# Redesigning a nanobody against a DNA ligase BRCT domain

Our target was the BRCT domain of DNA ligase from Flavobacterium psychrophilum.

Target sequence: VVSNKLLGKIFVVSGVFEIYSRDELKKAIEDNGGKVGSSISAKTNYVIAGQNMGPAKLEKANQLKVSIISESDFSALLTS

Starting nanobody, numbered sequentially along its chain: QLQLVESGGGLVQAGGSMRLSCAASGTISTLILGWHRQAPGKQRELVAKIRGETPTYDDSVKGRFTISRDNTKNTVYLQMNSLKVEDTAVYYCAAARGGPNPRIYWGQGTQVTVSS

Backbone model:
């Protein structure tokens, strides 16, 4: 709604984060035209991974070659 | 571009106290503020953060460290009591803007060395 910087991008937010809450990350995605998925799929563009992201989700992201980024990486994505 | 400058670090004996300050170049009232530390050979870790008036602490520092903010002076503090050798690290101030344009700003760090 605020921008289209993430239009067509699908994110999964997984784990516990040091700086932002999960809801804050999800809101930032949606405010920039992105979508938040509940599970990792072949259509997922990014997983924003915090602490304690389970090994099953990590393995699935690697198998599907989905980009895994930190909350810091995500914030940097929006400044470029 | 928000700039953060830490001060107050140095050498202190175990059991002692030290207060770190972080001066921001702009308004901090709406920001999430925090202190992180990085010991040699380890990853940087969260020590304390404050969201509004609500602090959160790492278990290793609870009861010993206190984070506070002074929005009128654009300054965040870390009061460190009962210091242990394990607290030796470079301490970094962090400020984060939420909302649609999330951004994280980091200071350059200040060394805290706790001797026995």
């Amino acid at each position: 709604v605020v921008s289209n910087k993430l239009l067509g991008k699908i994110f999964v937010v997984s784990g516990v984060f040091e700086i932002y809450s999960r809801d804050e990350l999800k809101k930032a995605i949606e405010d920039n035209g992105g979508k938040v998925g509940s599970s990792i799929s072949a259509k997922t563009n990014y997983v924003i991974a915090g602490q304690n992201m389970g090994p099953a989700k990590l393995e699935k992201a690697n198998q599907l070659k989905v980009s895994i980024i930190s909350e810091s990486d995500f914030s940097a994505l929006l400044t470029s | 571009q928000l700039q953060l400058v830490e001060s107050g670090g140095g050498l202190v004996q175990a059991g002692g106290s030290m207060r770190l300050s972080c001066a921001a170049s702009g308004t901090i009232s709406t920001l999430i503020l925090g202190w992180h530390r990085q010991a040699p050979g380890k990853q940087r870790e969260l020590v304390a953060k404050i969201r509004g008036e609500t602090p959160t602490y790492d278990d290793s520092v609870k009861g010993r460290f206190t984070i506070s903010r002074d929005n009128t002076k654009n300054t965040v503090y870390l009061q460190m009591n009962s210091l242990k050798v394990e607290d030796t690290a470079v301490y970094y101030c962090a400020a984060a803007r939420g909302g649609p344009n999330p951004r994280i700003y980091w200071g350059q760090g200040t060394q805290v060395t706790v001797s026995s």

All structures and binding outcomes here were computed, and none was measured in an experiment.

## 1. P100W

We begin in the binder's CDR3, where P100 lay against target V2 and D31 and hydrogen-bonded through its backbone to N32. Tryptophan greatly reduced predicted binding. No reliable pose emerged, so perhaps the loop, as it then stood, could not accommodate the swap.

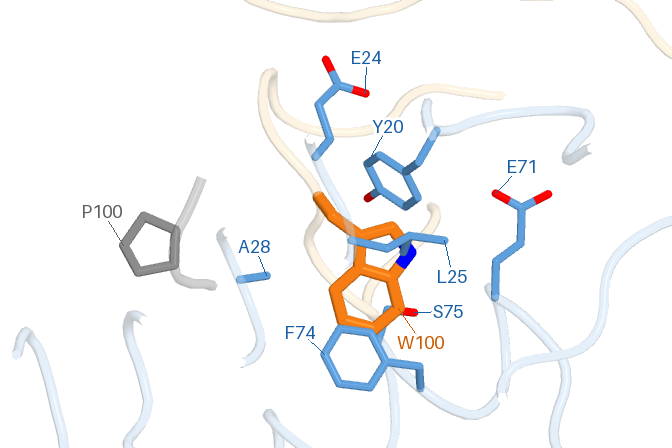
P100W laid onto the earlier pose, old side chain gray and new orange, with target residues including Y20, A28 and F74 in blue. Here and below, any dashes link polar atoms that lie close in one sampled model; some don't hold up in repeat predictions, and the text doesn't count them.

## 2. R97L

Back on the starting design, R97 in CDR3 made a backbone hydrogen bond to target Y20. Leucine brought a large predicted loss and left the pose uncertain. It offers the same backbone groups, so that bond alone did not explain the result.

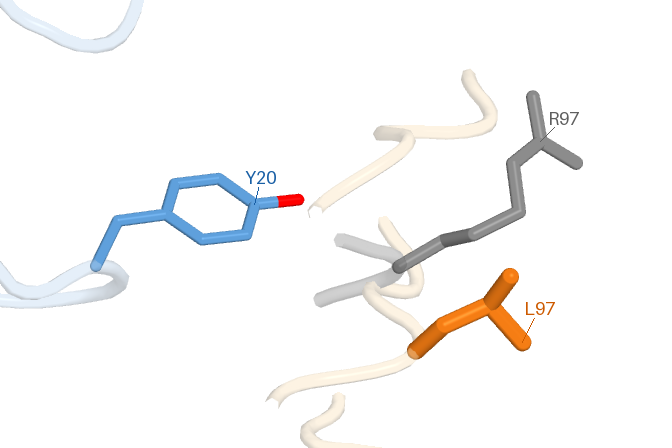
R97L beside target Y20.

## 3. R51S

In CDR2, R51 formed a salt bridge with target E24 and a hydrogen bond to the backbone of I19. With serine, computed binding went far down. The binder could not be placed reliably; a short, neutral side chain probably supplied neither interaction.

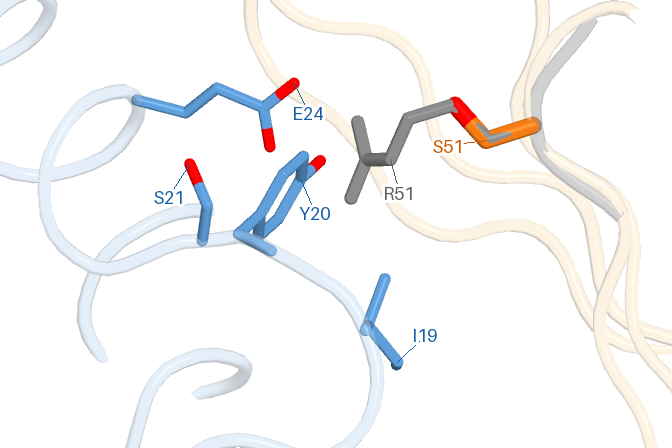
R51S laid onto the earlier pose, near target I19, Y20 and E24.

## 4. K49I

Nearby in CDR2, K49 donated a hydrogen bond to the backbone of target E18. The isoleucine variant was a much poorer predicted binder. Its pose was unresolved, plausibly because a hydrocarbon cannot replace lysine's amino group.

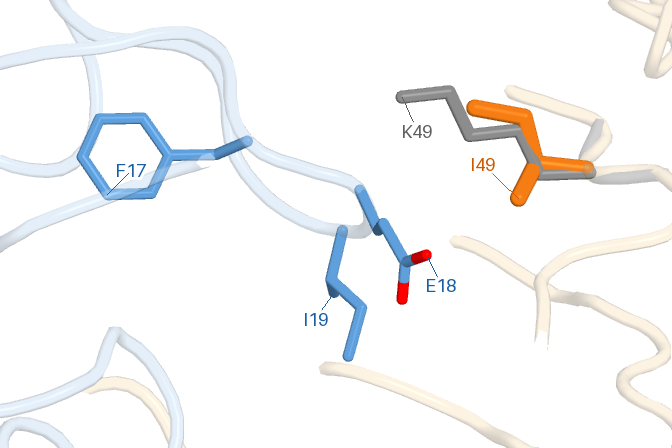
K49I laid onto the earlier pose, near target F17, E18 and I19.

## 5. G98M+G99Y

What about the glycines in CDR3? G98 only grazed target Y20, and G99 brushed A28. Replacing both sharply reduced predicted binding, with no convincing complex. Added bulk or lost flexibility may have disturbed the loop, but we cannot separate the mutations.

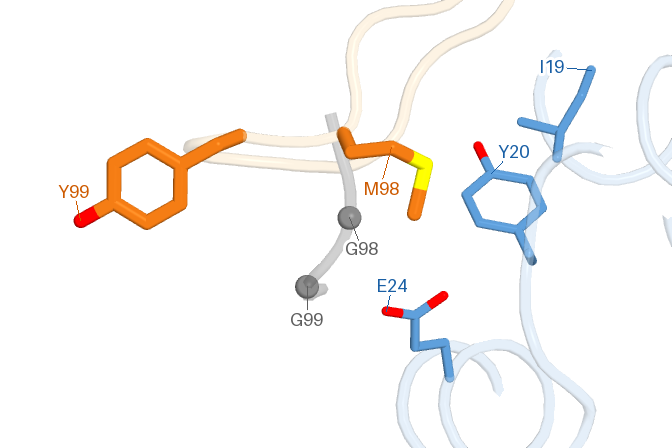
G98M+G99Y with target I19, Y20 and E24.

## 6. R97Y+P100I

Here the binder's R97, backbone-bonded to target Y20, changed along with P100, which met target V2, D31 and N32. The predicted loss was large. Without a trustworthy pose, either mutation could have been responsible.

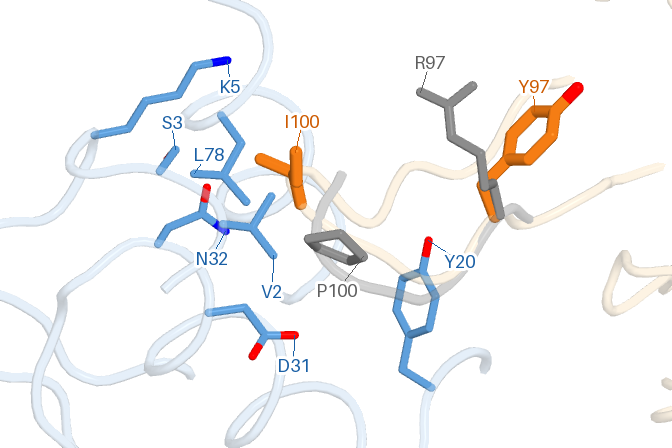
R97Y+P100I laid onto the earlier pose, near target V2, Y20, D31 and N32.

## 7. T30G+I104L

T30 in CDR1 had no steady target contact, whereas I104 in CDR3 rested on target I19, Y20 and S72. Computed binding fell steeply, so the starting design remained the best so far. The pose was uncertain; leucine's different branching may have spoiled the fit, or glycine may have loosened CDR1.

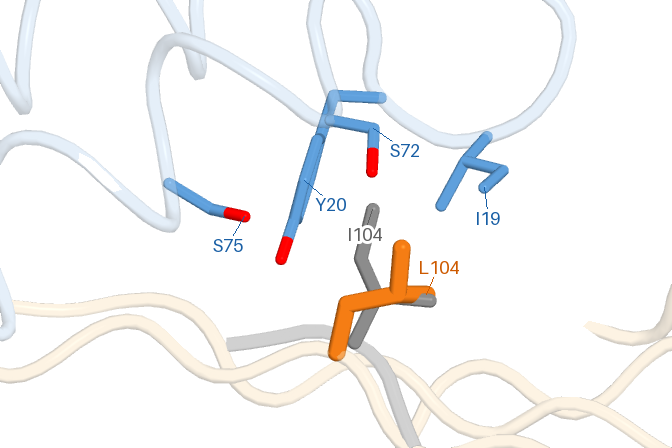
I104L laid onto the earlier pose, near target I19, Y20, S72 and S75.

## 8. P102L

P102 in CDR3 sat in a largely hydrophobic patch formed by target Y20, A28, F74, S75 and L78. Leucine improved predicted binding, and this became the best design so far. It touched the same residues, so the gain presumably came from a snugger fit or from freeing the backbone of proline's ring.

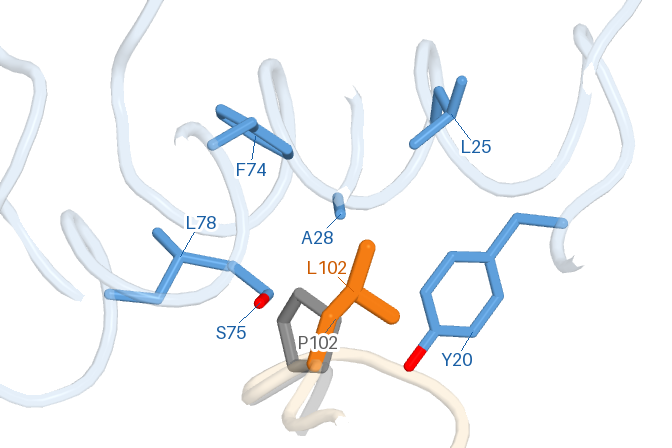
P102L among target Y20, L25, A28, F74, S75 and L78.

## 9. K49V

With P102L carried forward, we return to the binder's K49 and its hydrogen bond to the backbone of target E18. Valine greatly reduced predicted binding. No dependable pose remained, and as with isoleucine, the missing donor was a likely cause.

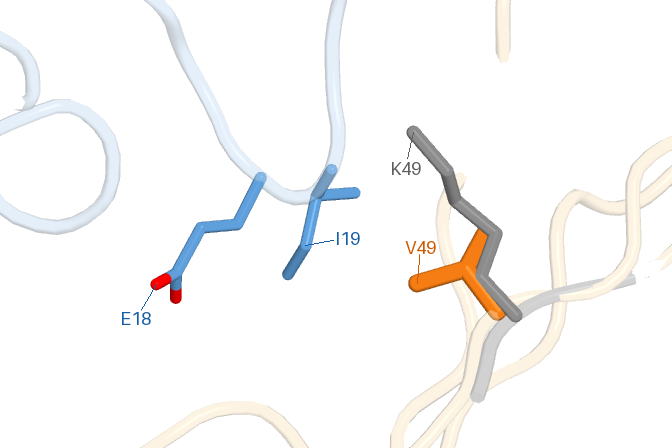
K49V beside target E18 and I19.

## 10. R97Y+L102F

This variant altered R97, with its backbone bond to target Y20, and L102, in the target's hydrophobic patch. It was a far poorer predicted binder, with no clear placement. Phenylalanine may have been too bulky, but every variant replacing R97 had lost heavily, so we cannot blame the ring.

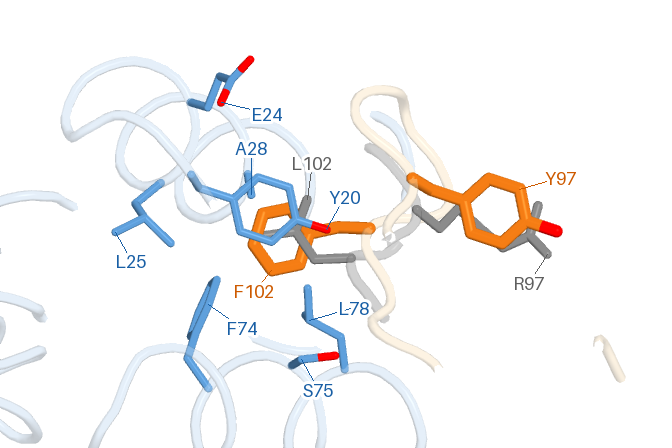
R97Y+L102F with target residues including Y20, A28, F74 and L78.

## 11. I32T

In CDR1, I32 leaned on target Y20. Threonine sent computed binding far down. It merely skimmed target I19, and although the binder's I104 picked up target S75, framework H36 lost I19. The smaller, more polar side chain probably could not cover the tyrosine ring.

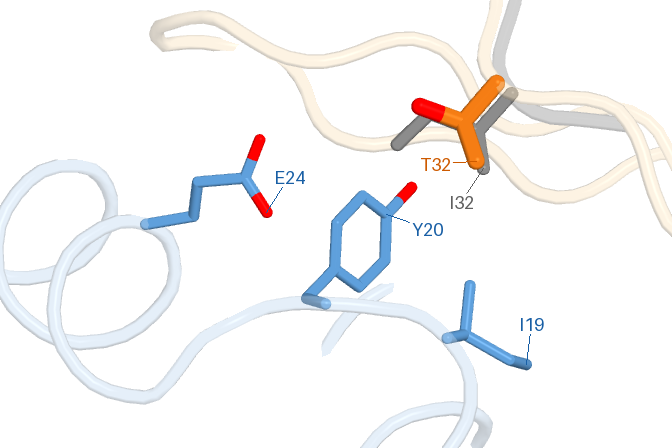
I32T near target I19, Y20 and E24.

## 12. P100W

In the design carrying P102L, P100 touched target D31 and bonded through its backbone to N32. Tryptophan gave a predicted gain, making this the best design so far. It kept those contacts and spread over target V2 and S3, while the binder's I104 reached target S75.

Remember that this mutation caused a large predicted loss in the first variant. Only position 102 differed, so leucine there may have let the loop present the broad indole ring to the target.

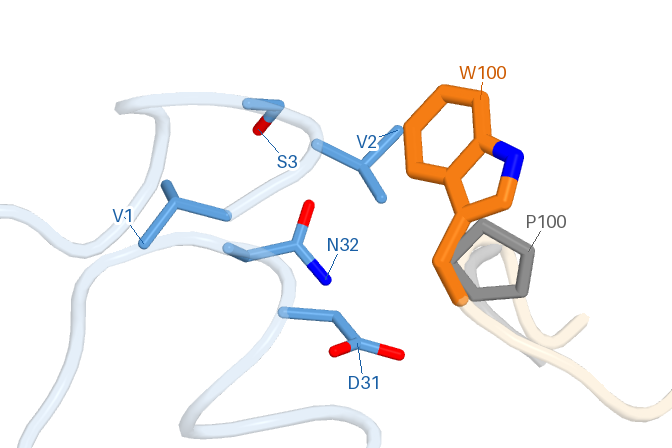
P100W with target V1, V2, S3, D31 and N32.

## 13. I32V

With P100W+P102L in place, the binder's I32 still lay against target Y20. Valine, just one carbon smaller, produced a large predicted loss. It only brushed target I19, and the binder's L102 lost target S75. Since valine is also hydrophobic, reach seemed to matter more than polarity.

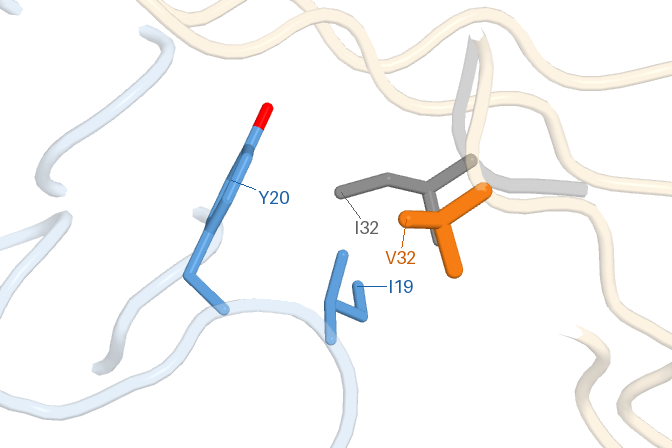
I32V beside target I19 and Y20.

## 14. R51V+L102I

The binder's R51 held target E24 and the I19 backbone, while L102 occupied the hydrophobic patch. Changing both left a much poorer predicted binder with no reliable pose. Losing arginine's polar bonds was a plausible cause, as with serine, though isoleucine may have contributed.

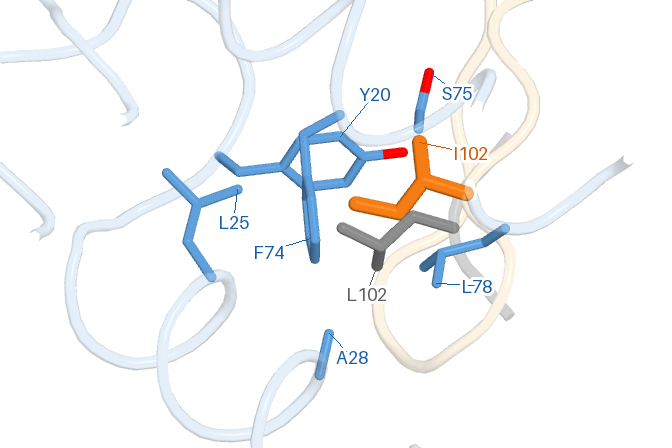
L102I laid onto the earlier pose, among target Y20, A28, F74 and L78.

## 15. G98T+L102M

In CDR3, G98 scarcely met target Y20, and L102 contacted target Y20, A28, F74, S75 and L78. Computed binding went up, and the pair joined P100W in the best design so far. T98 now pressed against Y20, while M102 exchanged S75 and L78 for target E24 and L25. Extra packing on the tyrosine or methionine's flexible reach could explain the gain; neither mutation was tested alone.

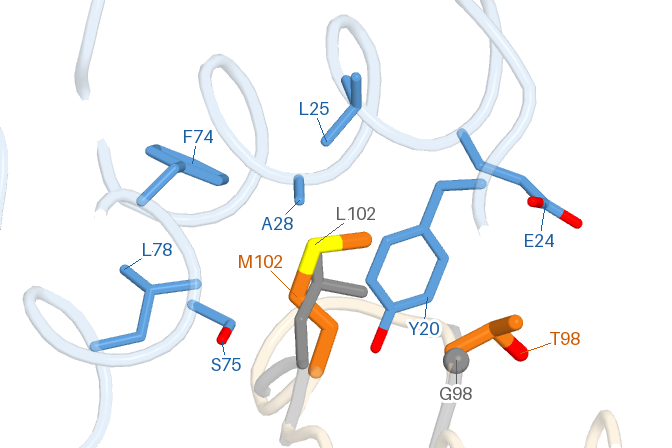
G98T+L102M with target residues including Y20, E24, L25, A28 and F74.

## 16. I32H+R103Q

I32 in CDR1 rested on target Y20, while R103 in CDR3 made a backbone bond to Y20 and touched target T79. Predicted binding was essentially unchanged, and the pair was not kept.

H32 retained Y20 and both touched and hydrogen-bonded to target E24; Q103 kept only the backbone bond. The binder's H36 shifted from target I19 to E18, and R51 gained a bond to the E18 backbone but lost its E24 salt bridge. These exchanges may have cancelled out.

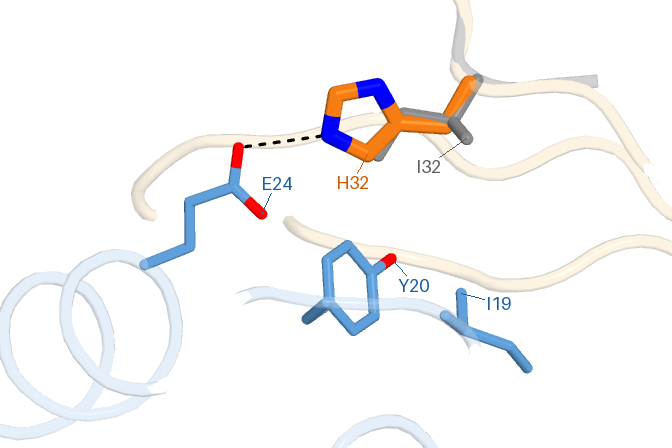
I32H near target I19, Y20 and E24.

## What the predictions favored

The overall best design carried G98T+P100W+P102M. It was a far better predicted binder than the start, with a confidently modelled interface.

Final sequence: QLQLVESGGGLVQAGGSMRLSCAASGTISTLILGWHRQAPGKQRELVAKIRGETPTYDDSVKGRFTISRDNTKNTVYLQMNSLKVEDTAVYYCAAARTGWNMRIYWGQGTQVTVSS

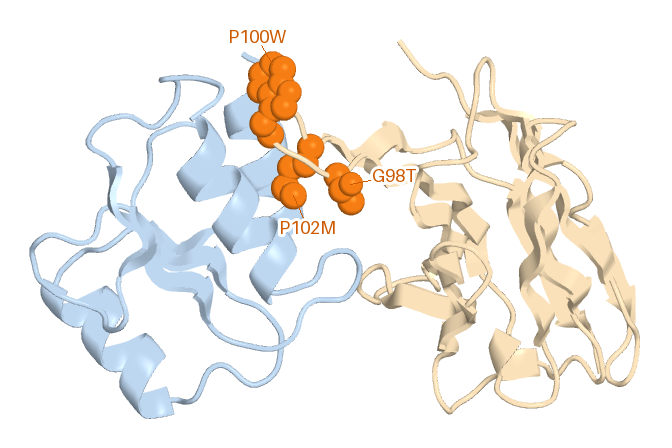
The final complex, with the target pale blue, the binder pale orange and the side chains of G98T+P100W+P102M as orange spheres.

So what did this target want? The predictions favored surrounding its Y20 with the binder's I32, A96, T98, M102 and I104, supported by backbone bonds from R97 and R103. Position 32 seemed to need enough reach to meet that ring: isoleucine served, and histidine was tolerated alongside R103Q. In CDR2, they favored long, positive hydrogen-bond donors, K49 for the target backbone at E18 and I19, and R51 for I19 and E24. Framework H36 and L46 also lay against the target's E18 and I19 stretch.

The predicted gains all came in CDR3. Position 102 suited a flexible hydrophobic side chain, either leucine or, together with T98, methionine. Tryptophan at 100 helped only once P102 had been replaced.

The predictions argued against shortening I32, stripping the polar ends from K49 or R51, or replacing R97. Bulky residues at both 98 and 99 also fared badly, as did T30G+I104L, though only the pairs were tested. Above all, a mutation's predicted effect could reverse when its loop changed.